Interviewer: The binder, a nanobody, covers a patch of strands and neighbouring helix and loop residues on a bacterial toxin.

The target sequence is: MFEWNEEKNKLLKKERGIGFEDIVMAIDDGGILDVLDHPDQSRYPGQKIYVVSALGYVYMVPYVRSEQAIFLKTIIPSRKAKKQYLGDSNV

The starting nanobody is: EVQLVESGGGLVQPGGSLRLSCAASGRTFSTNRSAWYRQAPGKGRELVAGIFRSGETVYADSVKGRFTISRDNAKNTLYLQMNSLRPEDTAVYYCAAGVKYSAYGGEFYLEGAKYWGQGTLVTVSS

Folding the sequences together gives this model.
């Protein structure tokens, strides 16, 4: 089950044209390109990031897992990830 | 022209272990999302374990803690270590590369793959 902060979702939709519902739809459609450890493990130990292809672009979606839910924290567009995963892959 | 060849299947008693291998041509496993899936007679295809390009792994709930997926990029080989085997693990096991994953309810599912192996039979019976 995916959960998120709805005030954050509203802001993301307004400012970036994408919300967590779009990410969930992409994940359901086979859009997970990778799962990475959070780069700042000292501040966010054990946290992970979905690399998601959605709406023609690539997004880094940090999340926290509990026993009952996956909480999506934000949606970060990444030109580097788009280049790495879509410009590099025929798979 | 990628060929995936599984080996290591066989008959094993409950509680036993097997290690499956999947050999591939080229650099299939170092650059691809890869997975093991299984199909028991009369049942649908089930994702068992997957590995992403990053090395991150995912497992079906039914095998977590018992099975371990790994790869050896130098040998271009994908492995599945299966411990504490149960009769319900009986199936033909397939490796796949170029895998397309989806997730629902926090579980990962195999949506498809570019390359499929021919399968190796694992039978768990006393």
């Amino acid at each position: 089950m995916f959960e998120w902060n709805e005030e954050k979702n509203k802001l993301l939709k307004k400012e970036r044209g994408i919300g967590f519902e779009d990410i969930v739809m992409a994940i359901d459609d086979g859009g997970i390109l990778d799962v990475l450890d959070h780069p700042d493990q000292s501040r966010y130990p054990g946290q992970k990031i979905y690399v998601v292809s959605a709406l023609g672009y690539v997004y880094m979606v940090p999340y926290v897992r509990s026993e009952q839910a996956i909480f999506l924290k934000t949606i970060i567009p990444s030109r580097k990830a788009k280049k790495q995963y879509l410009g590099d892959s025929n798979v | 022209e990628v060929q995936l060849v599984e080996s290591g299947g066989g008959l094993v008693q409950p509680g036993g272990s097997l290690r499956l291998s999947c050999a591939a041509s080229g650099r299939t496993f170092s650059t691809n999302r890869s997975a093991w899936y299984r199909q028991a007679p009369g049942k649908g295809r089930e994702l068992v374990a997957g590995i992403f390009r990053s090395g991150e792994t995912v497992y079906a709930d039914s095998v977590k803690g018992r099975f371990t997926i790994s790869r050896d990029n130098a040998k271009n080989t994908l492995y599945l270590q299966m411990n504490s085997l149960r009769p319900e693990d009986t199936a033909v096991y397939y490796c796949a590369a170029g895998v397309k994953y989806s997730a629902y309810g926090g579980e990962f599912y195999l949506e498809g793959a570019k390359y499929w192996g021919q399968g190796t039979l694992v039978t768990v019976s006393s």

Designer: That surface mixes hydrophobic and charged side chains. All structures and binding outcomes here are computed, not measured. Numbering runs sequentially along each chain, not by an antibody scheme.

Interviewer: In the binder's CDR3, K114 hydrogen-bonds to the backbone of target N90. What's the verdict on K114R?

Designer: Indifferent: predicted binding hardly moves, so K114 stays. Arginine finds no lasting contact, suggesting that bond is dispensable.

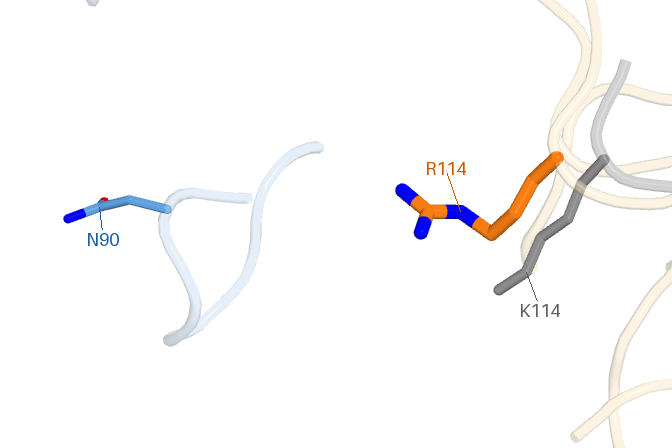
K114R near target N90, with the old side chain gray, the new one orange and target residues blue. These views use one predicted model apiece and draw its polar contacts as dashes; the text follows the consensus of the predictions, so the two can differ.

Interviewer: F52 in CDR2 rests against target I32, L33, D34 and V35. Does the binder attach better after F52L?

Designer: No, it is predicted to attach less well. No reliable pose emerges; leucine may not replace the ring's broad surface.

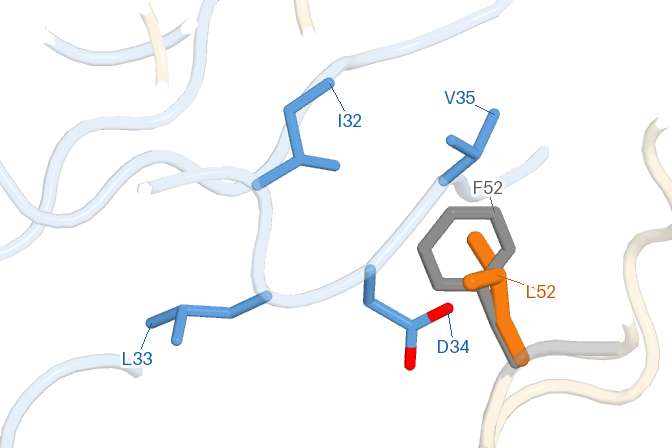
F52L on the earlier pose, beside target I32, L33, D34 and V35.

Interviewer: In CDR2, R53 forms a salt bridge with target D88, while S54 hydrogen-bonds to target D34 and V35. Does R53H with S54W make the binder stickier?

Designer: No, less sticky in the prediction, with no dependable placement. Tryptophan may disrupt serine's bonds, but neither change is isolated.

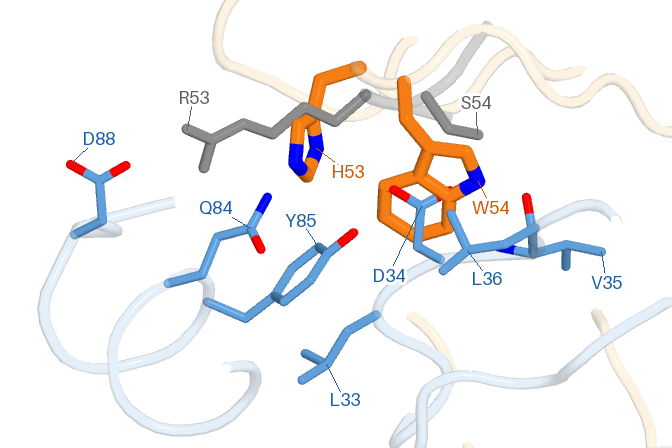
R53H and S54W on the earlier pose, near target D34, V35 and D88.

Interviewer: Back to the ring lying on target I32 through V35: can I order F52R without losing binding?

Designer: No, binding is expected to drop. The pose is uncertain, but this position again seems to prefer phenylalanine.

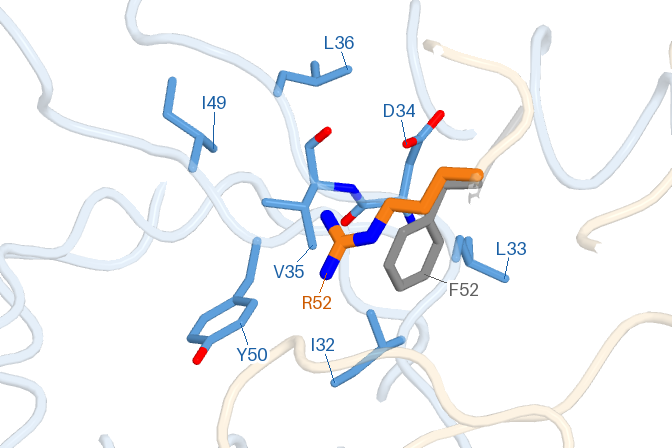
F52R on the earlier pose, near target I32, V35 and Y50.

Interviewer: R33 in CDR1 contacts target L33, binder R53 pairs with target D88, and G106 in CDR3 grazes target M1 and I70. What's the verdict on R33I, R53P and G106N together?

Designer: Favorable: stronger predicted binding, making this the working design. Isoleucine meets target L33, a hydrophobic match; proline meets target D34 and Y85; asparagine brushes target R65. The pose shifts, bringing binder Y101 onto target I32 and binder A103 onto target Y50 and R65, while binder F52 leaves target I32 and L33. The new seating may explain the gain, which no single change can claim.

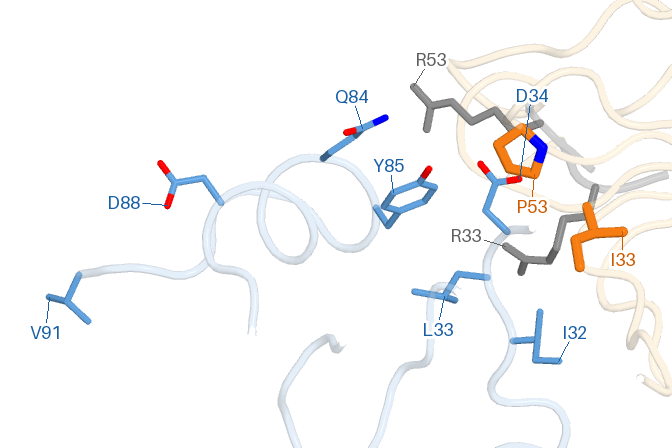
R33I and R53P near target L33, D34, Y85 and D88.

Interviewer: In CDR3, Y101 now touches target I32, and A103 touches target Y50 and bonds through its backbone to target R65. Do Y101K and A103I improve attachment?

Designer: No, predicted attachment is far poorer, with no trustworthy pose. Lost aromatic packing, crowding at alanine's site, or both could be responsible.

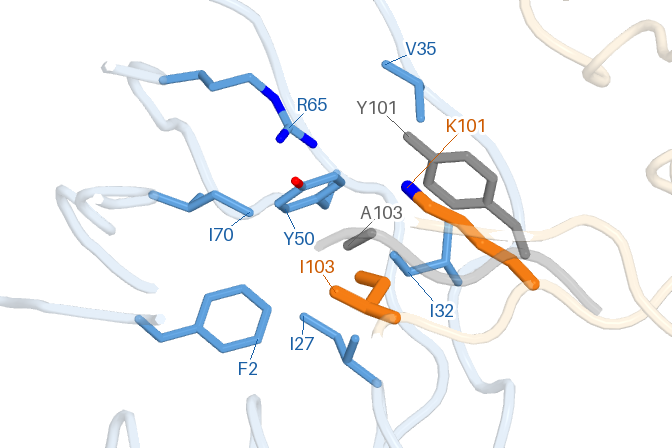
Y101K and A103I on the earlier pose, near target I32, Y50 and R65.

Interviewer: Does A103Q alone, replacing that alanine against target Y50 and R65, make the binder stickier?

Designer: No, it is computed to be far less sticky. Its placement is unresolved, but both larger replacements suggest little room here.

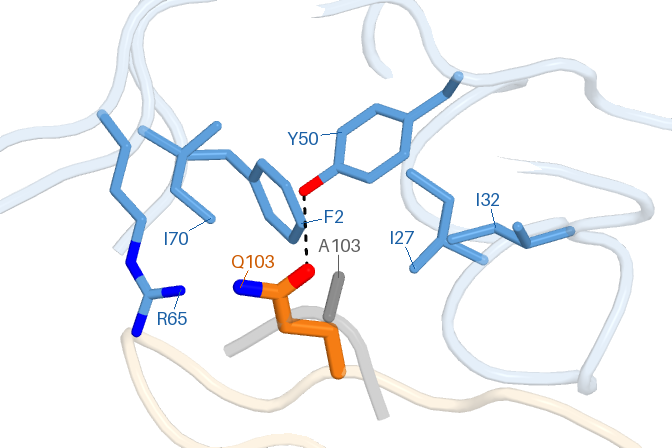
A103Q near target I27, Y50 and R65.

Interviewer: Binder P53 lies against target D34 and Y85, and Y104 in CDR3 against target M1. Can I safely order P53Y with Y104D?

Designer: No, predicted binding drops sharply, leaving no clear pose. Aspartate might repel target D28, though the new tyrosine could also contribute.

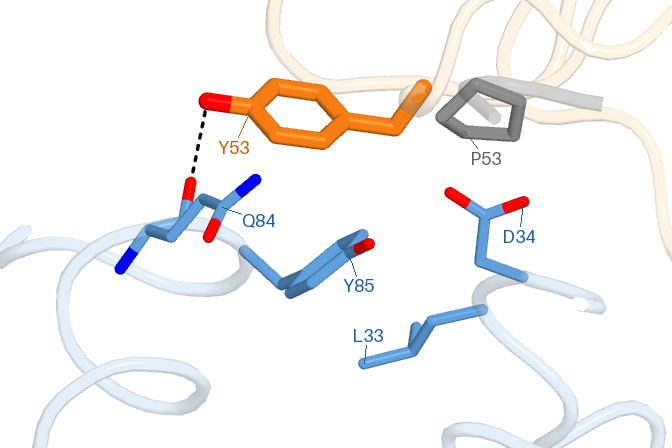
P53Y near target D34, Q84 and Y85.

Interviewer: T31 in CDR1 skims target Q84 and Y85. Binder F52 and P53 together cover target D34, V35 and Y85. What's the verdict on T31R, F52L and P53K?

Designer: Unfavorable: much weaker predicted binding, without a settled pose. F52L is a suspect because it hurts the starting design alone, but the others may add to the loss.

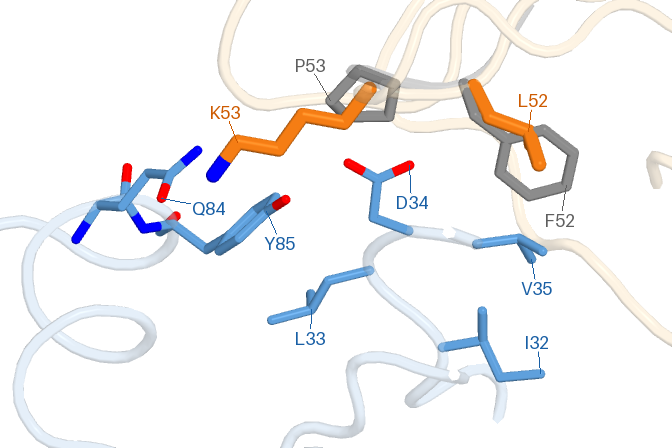
F52L and P53K on the earlier pose, near target D34, V35 and Y85.

Interviewer: Does the binder attach better when P53R restores arginine in place of the proline on target D34 and Y85?

Designer: No, modelled attachment is about as before, so proline stays. Arginine keeps contact with target Y85 and makes a backbone hydrogen bond to target D34. Proline therefore seems unnecessary for keeping the earlier gain.

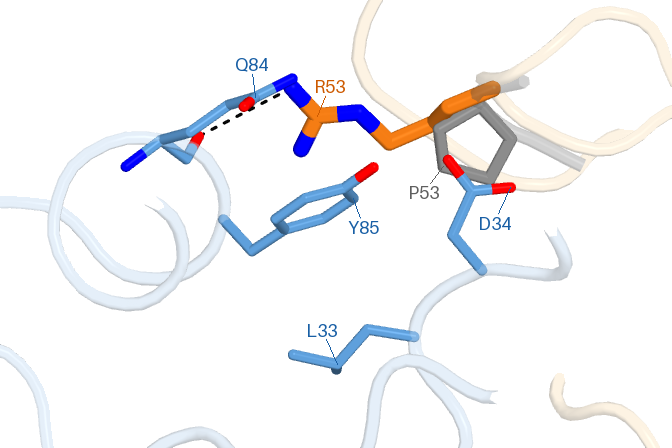
P53R near target D34 and Y85.

Interviewer: Binder Y104 leans on target M1. Does Y104R make the nanobody stickier?

Designer: No, about equally sticky by prediction, so it isn't kept. Arginine contacts target F2 and forms a salt bridge with target D28, perhaps only making up for the lost tyrosine contact.

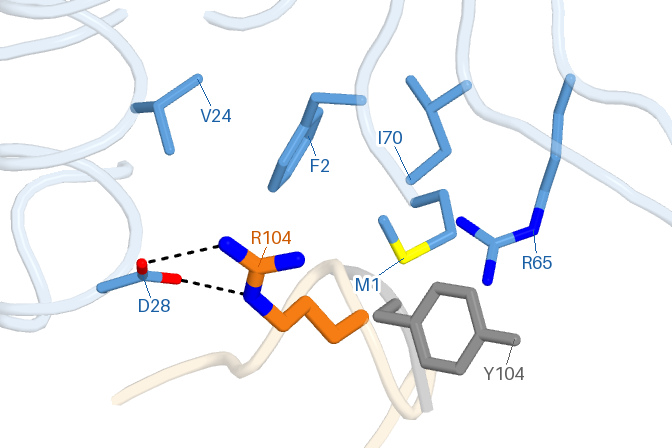
Y104R near target M1, F2 and D28.

Interviewer: Binder F52 covers target D34 and V35, and K100 in CDR3 touches target G30. Can I order F52S with K100S without worry?

Designer: No, expected binding falls steeply, and no convincing pose appears. Losing the ring fits the earlier losses, although K100S has no separate test.

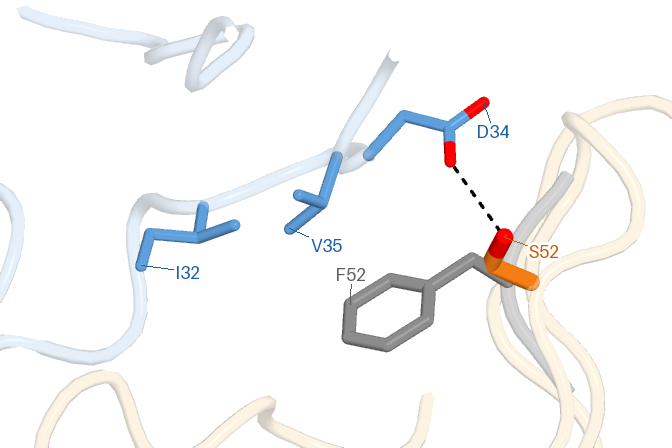
F52S near target I32, D34 and V35.

Interviewer: E111 in CDR3 has no stable contact with the target. What's the verdict on E111D?

Designer: Favorable: stronger computed binding, so it joins the working design. The shorter aspartate has no stable contact either. Binder N106 now settles against target R65, but the contacts don't clearly explain the gain.

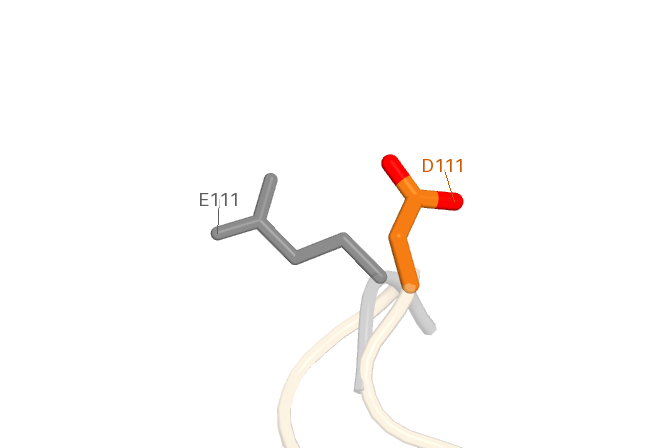
E111D, with no target residue close enough to draw.

Interviewer: Binder I33 touches target L33, and binder S54 still bonds to target D34 and V35. Is attachment better after I33V and S54K?

Designer: No, it is predicted to be far worse, with the pose in doubt. Lysine could complement target D34 in charge, but probably cannot reproduce serine's short-range hydrogen bonds. Valine's share is unknown.

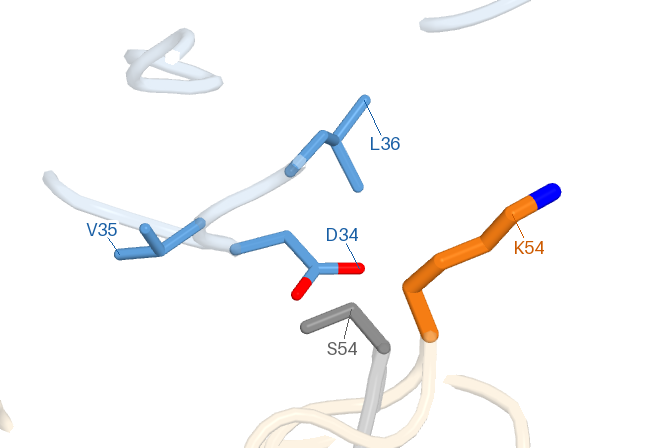
S54K near target D34, V35 and L36.

Interviewer: In CDR3, Y104 rests on target M1, while E107 has no persistent target partner. Do Y104R and E107T make the binder stickier?

Designer: Yes, far stickier in the prediction, and both are carried forward. Arginine contacts target M1 and F2, pairs with target D28 and makes a backbone hydrogen bond to target R65. Threonine has no lasting contact. Removing a nearby negative charge may help arginine settle, but E107T isn't tested alone, and the earlier Y104R trial also lacks E111D.

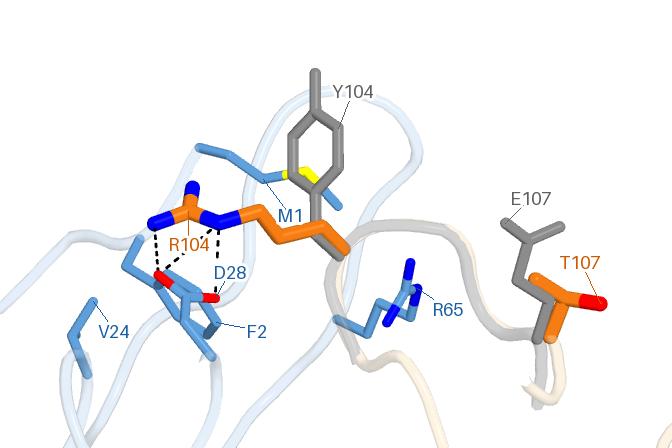
Y104R and E107T with target M1, F2, D28 and R65.

Interviewer: Binder S34 in CDR1 makes no consistent target contact. Can I order S34N without losing binding?

Designer: Yes, predicted binding holds steady, though the change isn't adopted. Asparagine doesn't engage the target either, which may be why.

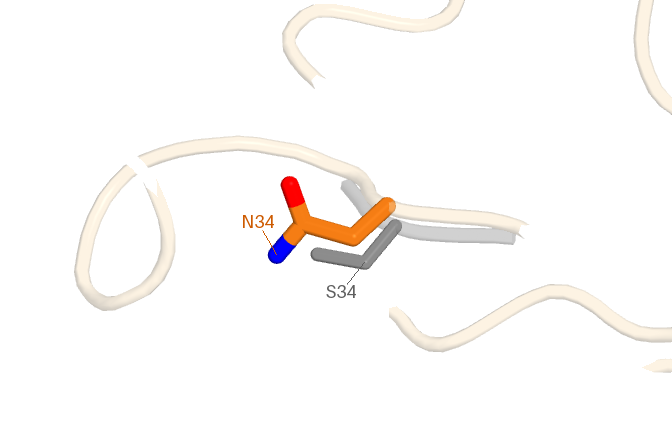
S34N, with no target residue close enough to draw.

Interviewer: Which design comes out best?

Designer: The one carrying R33I, R53P, Y104R, G106N, E107T and E111D. It has a confidently modelled interface and is predicted to bind far better than the start.

Its sequence is: EVQLVESGGGLVQPGGSLRLSCAASGRTFSTNISAWYRQAPGKGRELVAGIFPSGETVYADSVKGRFTISRDNAKNTLYLQMNSLRPEDTAVYYCAAGVKYSARGNTFYLDGAKYWGQGTLVTVSS

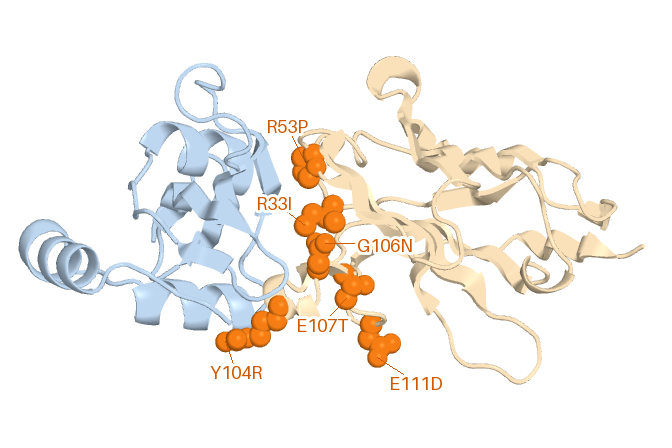
The final complex, with the target pale blue, the binder pale orange and side chains that differ from the start as orange spheres.

Interviewer: What does this target want from a binder?

Designer: The predictions favor two gripping regions. In CDR2, aromatic F52 and small, hydrogen-bonding S54 hold the target strand at D34 and V35. Binder position 53 accepts proline or arginine, and binder E56 pairs with target K48.

In CDR3, they favor aromatic Y101 on target I32, small A103 against target Y50, and N106 against target R65. Positively charged R104 reaches target D28, with a predicted gain seen only alongside binder T107 and D111.

They argue against replacing binder F52 or enlarging binder A103 and, less certainly because those trials combine changes, against bulk at binder position 54 or negative charge at 104.